The target was a DUF4382 domain-containing protein from Pedobacter.

Target sequence: MMLTVLLTTLTITSCSKKDDDATNDGSFHLNAKIGSKDRTFSDLRARWVDGGNYLEITGRVSSNEWLTITVLNQTTRVPIGKYNLDDNTPFSLLTTYTLIENNTQKNYTASRATVWPDLFNLEITKIDNNVVEGKFTGTLVIGSGLTTLETITVENGSFSVPFK

Starting minibinder sequence: MKLSKELREFKELLLKKIKELGVKNPKIGGPYQLESGIYFFIVKDEDSGVIFAVPIDNKEDAEAFAEVFAEEVKKKLSQ

In silico complex, binder last:
């Protein structure tokens, strides 16, 4: 019966978890105003990569549009705190917003290592085994040599993303 | 390996930025790859623990850049 398949899908997504804290599906989000548009990301995932050496937070608007926020430190896990692109802490930010249009991929980037007018401010307000939460703002760039080719603003960034 | 003009310009600006931030004992790691397909390598100052992720669009450029950059970092930052 077609209703049985639908109920099975709902059971997998809703009934498998006994803990009803802030990790329920109604509270997970990744949102920002990018350029002139409010964007809501789905397919949310946070993970520790390379044995825990860096934190990767991702979300997708579609297969052609996604955001990756990365916080690197090869010796310790990232704590709660405020981070900005050009601080001299051991935690380095690398953020990319990828947009594919007409089979052409654009990667707008902010990194401590880049020398263009990029900016990124990240606050991690909660991080545990289940979720990472925080806020962000910035200016991401596409650069070539000495030239800044494009910039895009990121405003009102907010996230609560499950570790998977 | 041979760097494009754009990558050579980026390299010189990055060396300047790293020196301005006080990196004195850099170590190079990588390359690593993001889901976007973008590669990056890592520059870590062994003295301060400050770390940089240097994004490069493709694998060949990332490898060439890291090799040339590591050699120049040793020469320019040790002065």

All structures and binding effects described here were predicted by a model, and none should be taken as an experimental result.

## Variant 1: L34N and V50H

With L34N in the binder's second strand and V50H in its fourth, predicted binding was essentially unchanged. Asparagine gave up leucine's hydrophobic contact with target L94. Histidine reached farther than valine, lying against target N88, T89 and P90 and hydrogen-bonding to the backbone there. Gain and loss may have cancelled, and the starting design remained the current lead.

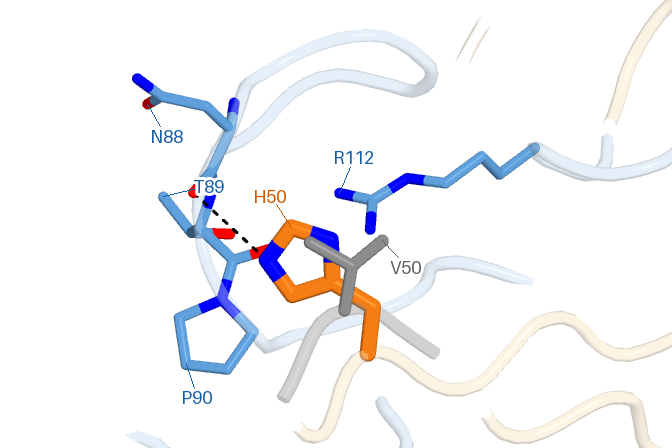
V50H near target N88, T89, P90 and R112, with the old side chain in gray, the new one in orange and target residues in blue. Dashes in these pictures mark polar contacts in a single prediction; a bond that most other predictions lack is treated as absent in the text.

## Variant 2: E6M and A53I

E6M in the first helix, together with A53I in the fourth strand, was predicted to bind worse. Methionine kept glutamate's contact with target S144 but lost G145. Isoleucine held on to target L94 and the S111 backbone bond, adding S92 and A113 while losing L72. The binder also shifted, perhaps to make room for the branched side chain. Neither edit was kept.

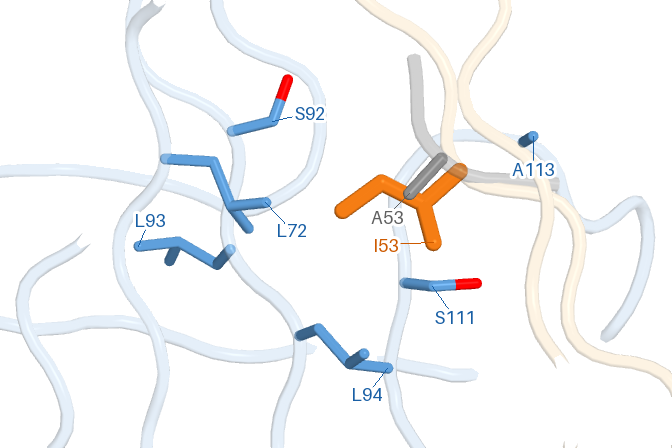
A53I among target L72, S92, L94, S111 and A113.

## Variant 3: E6K and E9K

The helix edits E6K and E9K were disfavored by the calculation and dropped. The glutamates had covered the target's S144–L146 stretch, with binder E9 hydrogen-bonding to the L146 backbone. The lysine version could not be placed reliably. Lysine cannot accept hydrogen bonds as a carboxylate does, which may have mattered.

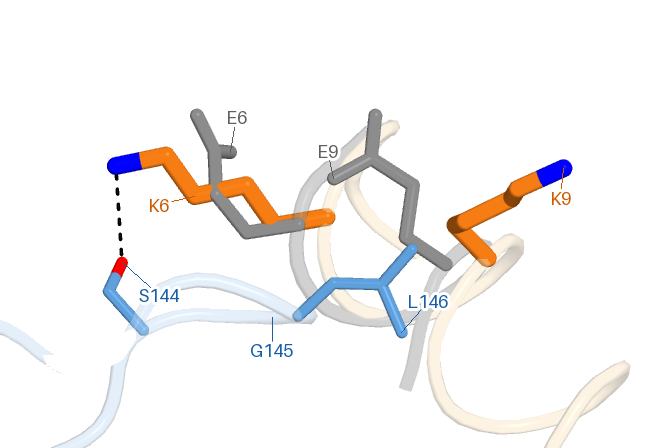
E6K and E9K beside target S144, G145 and L146.

## Variant 4: E6L

On its own, E6L was expected to reduce affinity. Leucine only grazed target S144 and G145, where glutamate had rested, and binder E9 lost its bond to target L146. A serine and a glycine offer little hydrophobic surface, so leucine probably had little to gain. The current lead kept E6.

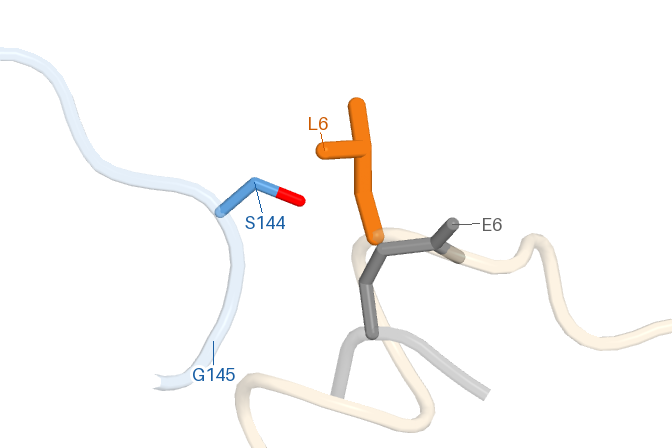
E6L next to target S144 and G145.

## Variant 5: F10L and L34A

Combining F10L in the first helix with L34A was computed to be unfavorable. The phenylalanine ring had lain against target T114, V115 and W116, whereas leucine merely brushed G145. Alanine was too short to replace the contact with target L94. Either loss could have been responsible, and both edits were discarded.

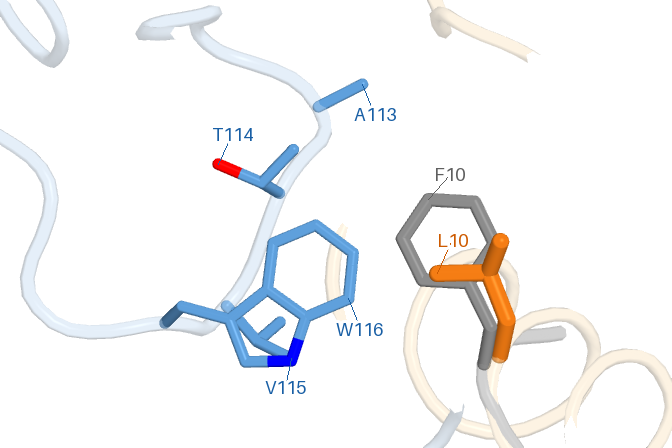
F10L by target A113, T114, V115 and W116.

## Variant 6: I38L and I51L

I38L in the third strand and I51L in the fourth left expected affinity about level. Binder L38 sat more loosely on target T96 and N107. L51 traded side-chain contacts with target Q74 and S92 for L72, but preserved the backbone bonds to S92 and R112. These similar hydrophobic residues seemed tolerated, though the current lead did not change.

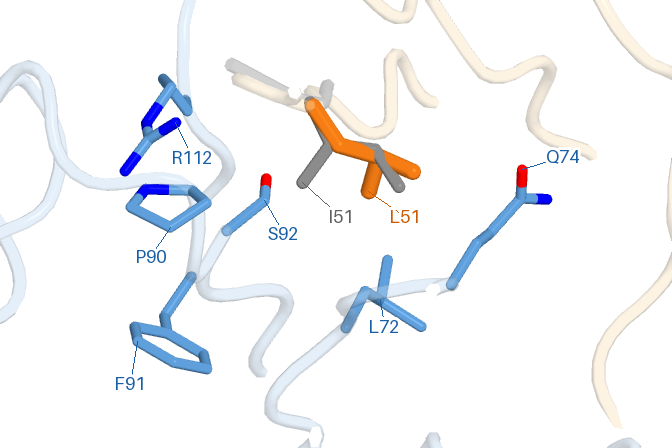
I51L near target L72, Q74, S92 and R112.

## Variant 7: E6D and I51A

The variant carrying E6D and I51A was inferior by the score. Aspartate stayed against target S144 and G145 and added a hydrogen bond to S144. Alanine lost isoleucine's contacts with target Q74 and S92, including the S92 backbone bond. Since leucine had been tolerated there, lost bulk at position 51 was a plausible but unisolated cause. The pair was set aside.

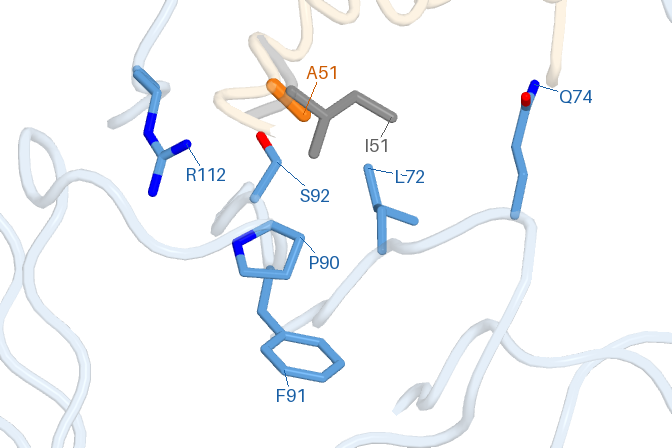
I51A facing target L72, Q74, S92 and R112.

## Variant 8: L14V and A53H

L14V in the first helix plus A53H was predicted to bind far worse and was not retained. Binder L14 had touched target A113, while A53 had nestled against target L72 and L94. No trustworthy arrangement emerged for the variant. Histidine may have been too large for alanine's space, although shortening L14 could also have contributed.

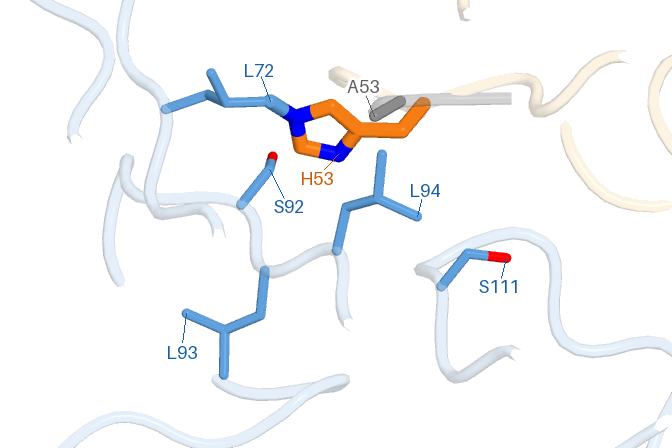
A53H amid target L72, S92, L94 and S111.

## Variant 9: I38V and I42K

The calculation was largely indifferent to the third-strand edits I38V and I42K. Valine kept target N107 but lost T96. Lysine, whose long stem is nonpolar, preserved isoleucine's contact with target L72 and reached Q74. The binder moved, bringing its Y32 onto target D50 and Y54 while its helix loosened from S144–L146. This apparently even exchange left the current lead in place.

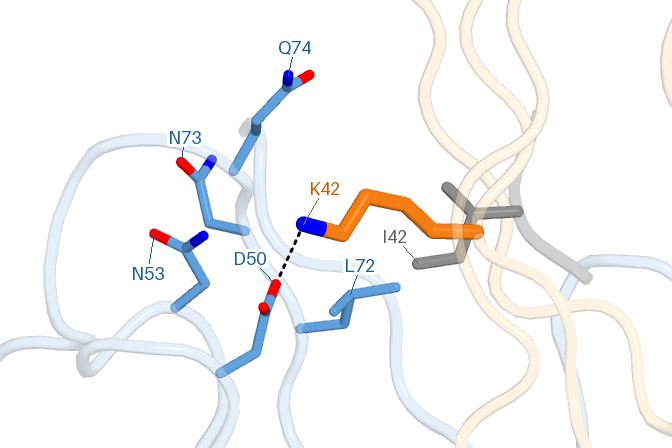
I42K alongside target D50, N53, L72 and Q74.

## Variant 10: I38M and K44E

Another third-strand pair, I38M and K44E, was computed to be roughly neutral. Methionine covered target T96 and N107 as isoleucine had. Glutamate hydrogen-bonded to target Q74, which lysine had scarcely reached. The added bond brought no evident net benefit, and neither edit was carried forward.

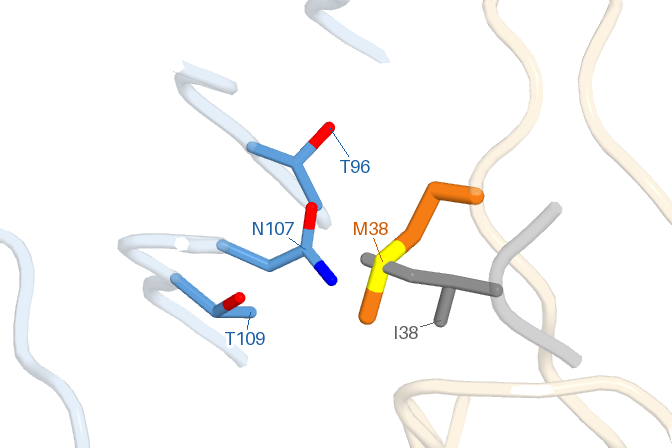
I38M over target T96, N107 and T109.

## Variant 11: L34W and G49F

L34W, with G49F in the fourth strand, was expected to reduce affinity sharply. Leucine had met target L94, and glycine had lain just within reach of target P90. The model found no dependable placement for the variant, so crowding by either new ring remained only a guess. Both were rejected.

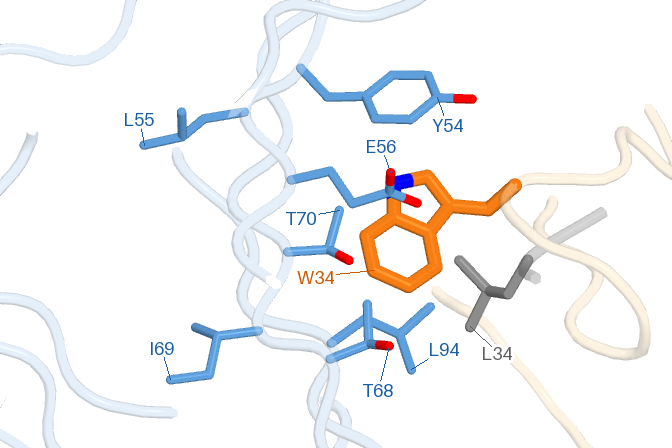
L34W near target Y54, E56, T68, T70 and L94, with the variant laid onto the earlier design's pose.

## Variant 12: E6P and L13Y

The helix edits E6P and L13Y were predicted to bind better, and this variant became the current lead. Tyrosine kept leucine's contacts with target V115 and L146 and extended to T114. Proline hardly touched target S144 and G145, and binder K17 lost its salt bridge to target D86. The broader aromatic surface may have helped, as may proline's rigidity early in the helix, but their effects were not separated.

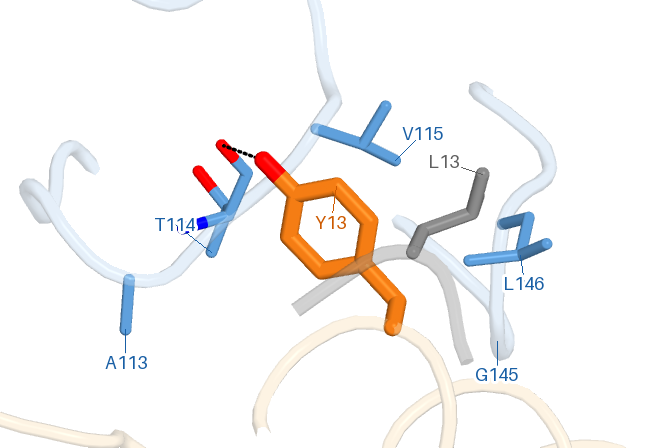
L13Y beside target T114, V115 and L146.

## Variant 13: L34E

The single edit L34E was expected to enhance affinity and joined the current lead. Leucine had contacted target L94; glutamate instead lay against T68 and T96 and hydrogen-bonded to T96. Elsewhere, binder D45 and V50 gained backbone bonds to target Q74. Threonine hydroxyls suit a polar partner, and glutamate probably had a reach that the shorter asparagine of variant 1 lacked.

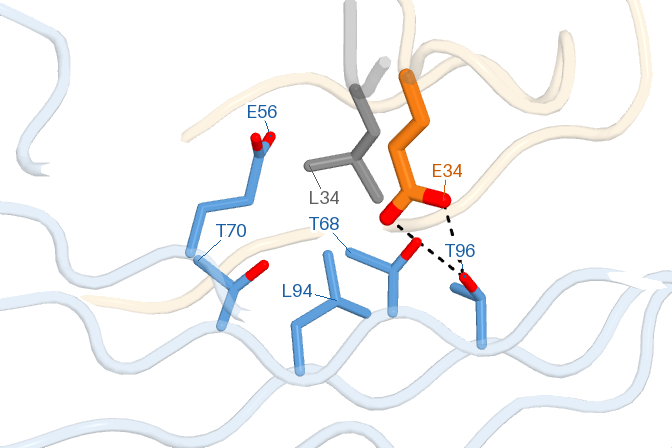
L34E among target E56, T68, L94 and T96.

## Variant 14: F10I

F10I alone was strongly disfavored by the calculation, so the current lead kept phenylalanine. By this stage binder F10 contacted target G145, and isoleucine did the same. Farther away, binder K17 lost its bond to the target R112 backbone, and binder E34 and S36 lost close contact with target T96 and T98. The local contacts did not explain so large a drop.

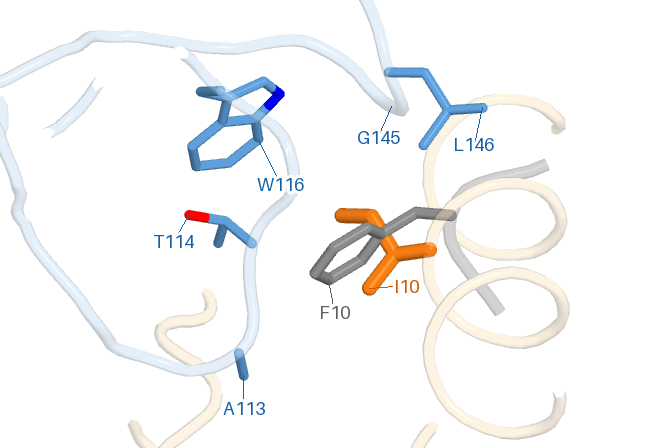
F10I near target T114, W116, G145 and L146.

## Variant 15: Y13L and F40W

Y13L, paired with F40W in the third strand, was computed to be unfavorable. Leucine retained target V115 and L146 but lost tyrosine's contact and backbone hydrogen bond with T114. Tryptophan spread from target L94 to T109 and S111, and the binder shifted, separating its L14 from target A113. Either the smaller helix residue or the larger strand residue might have unsettled the fit. Neither was adopted.

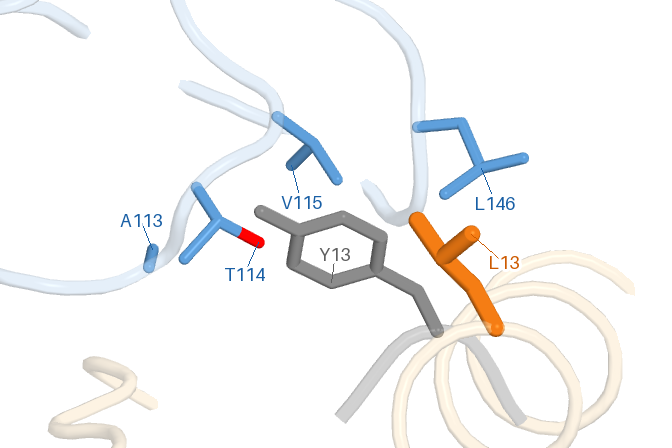
Y13L against target A113, T114, V115 and L146.

## Variant 16: F10I and E35P

F10I together with E35P, in the loop between the second and third strands, was superior by the score and became the current lead. Binder E35 had formed a salt bridge with target R45 but also sat near the negatively charged target E56. Proline instead rested against target E56, T58 and W66, and binder Y32 gained a hydrogen bond to target D50. Isoleucine again touched target G145.

Because F10I alone had fared much worse in the same background, the difference traced to E35P. Proline probably relieved charge repulsion and stiffened the loop while presenting a compact ring to the tryptophan.

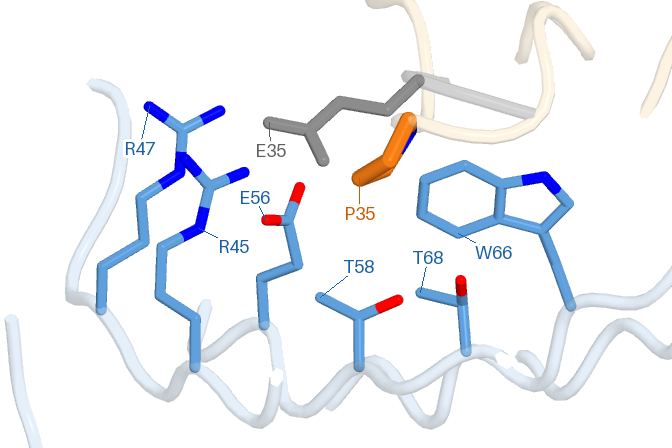
E35P near target R45, E56, T58 and W66.

## Variant 17: I10M and P35I

With I10M and P35I, the binder was predicted to bind much worse. Methionine made no lasting contact where isoleucine had met target G145. At position 35, isoleucine only skimmed target W66 and T68, and binder Y32 came away from target D50 and Y54. This suggested that proline supplied shape as well as removing a charge, though I10M may have shared the cost. Both edits were dropped.

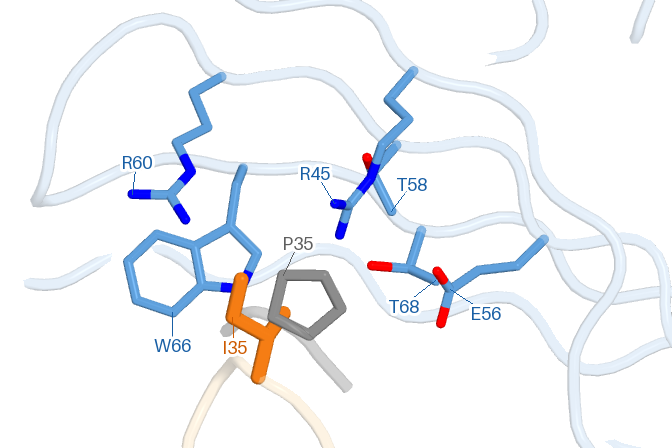
P35I by target E56, T58, W66 and T68.

## Variant 18: Y13L and K44T

Y13L combined with K44T was far inferior by the score, and the current lead stood. Leucine kept target L146 but lost V115. In this background binder K44 hydrogen-bonded to the backbone of target N73 and Q74; the shorter threonine still touched Q74 but made neither bond. Both losses plausibly mattered, and both reversions of Y13 had now accompanied weaker predicted binding.

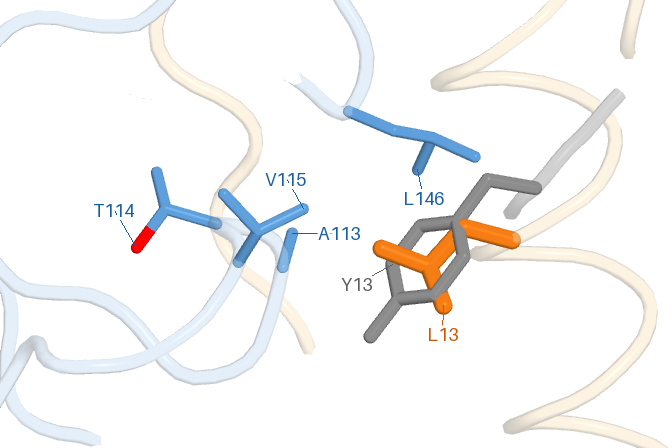
Y13L next to target A113, T114, V115 and L146.

## The resulting design and the target's preferences

The best design overall was variant 16, carrying E6P, F10I, L13Y, L34E and E35P. It was predicted to bind far better than the start, with a confidently modelled interface.

Final sequence: MKLSKPLREIKEYLLKKIKELGVKNPKIGGPYQEPSGIYFFIVKDEDSGVIFAVPIDNKEDAEAFAEVFAEEVKKKLSQ

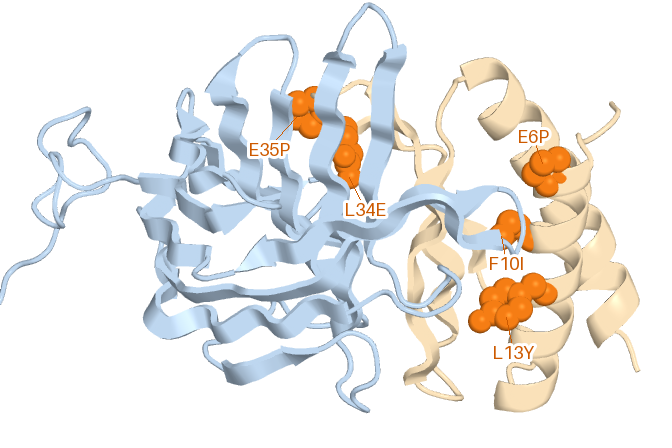
The whole final complex, with the target in pale blue, the binder in pale orange and side chains that differ from the start as orange spheres.

The predictions favored a binder that laid its strands across the target's strands while its first helix met the R112–V115 and S144–L146 stretches. Binder I38, F40, I42, I51, A53 and P55 supplied a nonpolar surface over target Y54, L72, L94, T96 and their neighbors. Backbone hydrogen bonds to target Q74, S92 and S111 secured it, along with the long side chain of binder K44 and the bond from binder Y32 to target D50.

The best-supported preferences were glutamate at binder position 34, reaching target T96, and proline at 35, against target W66. In the helix, the calculation favored proline at 6 together with tyrosine at 13, the latter covering target V115 and L146. Isoleucine at 10 was favored only alongside P35. Position 38 accepted several aliphatic side chains, and 42 tolerated lysine in a paired edit.

The predictions argued against leucine at binder position 6 and against isoleucine at 10 while E35 remained. With less certainty, because these edits came in pairs, they also discouraged lysines at 6 and 9, bulky residues at 34, 49 and 53, enlarging F40, replacing P35, and shortening Y13, K44 or I51.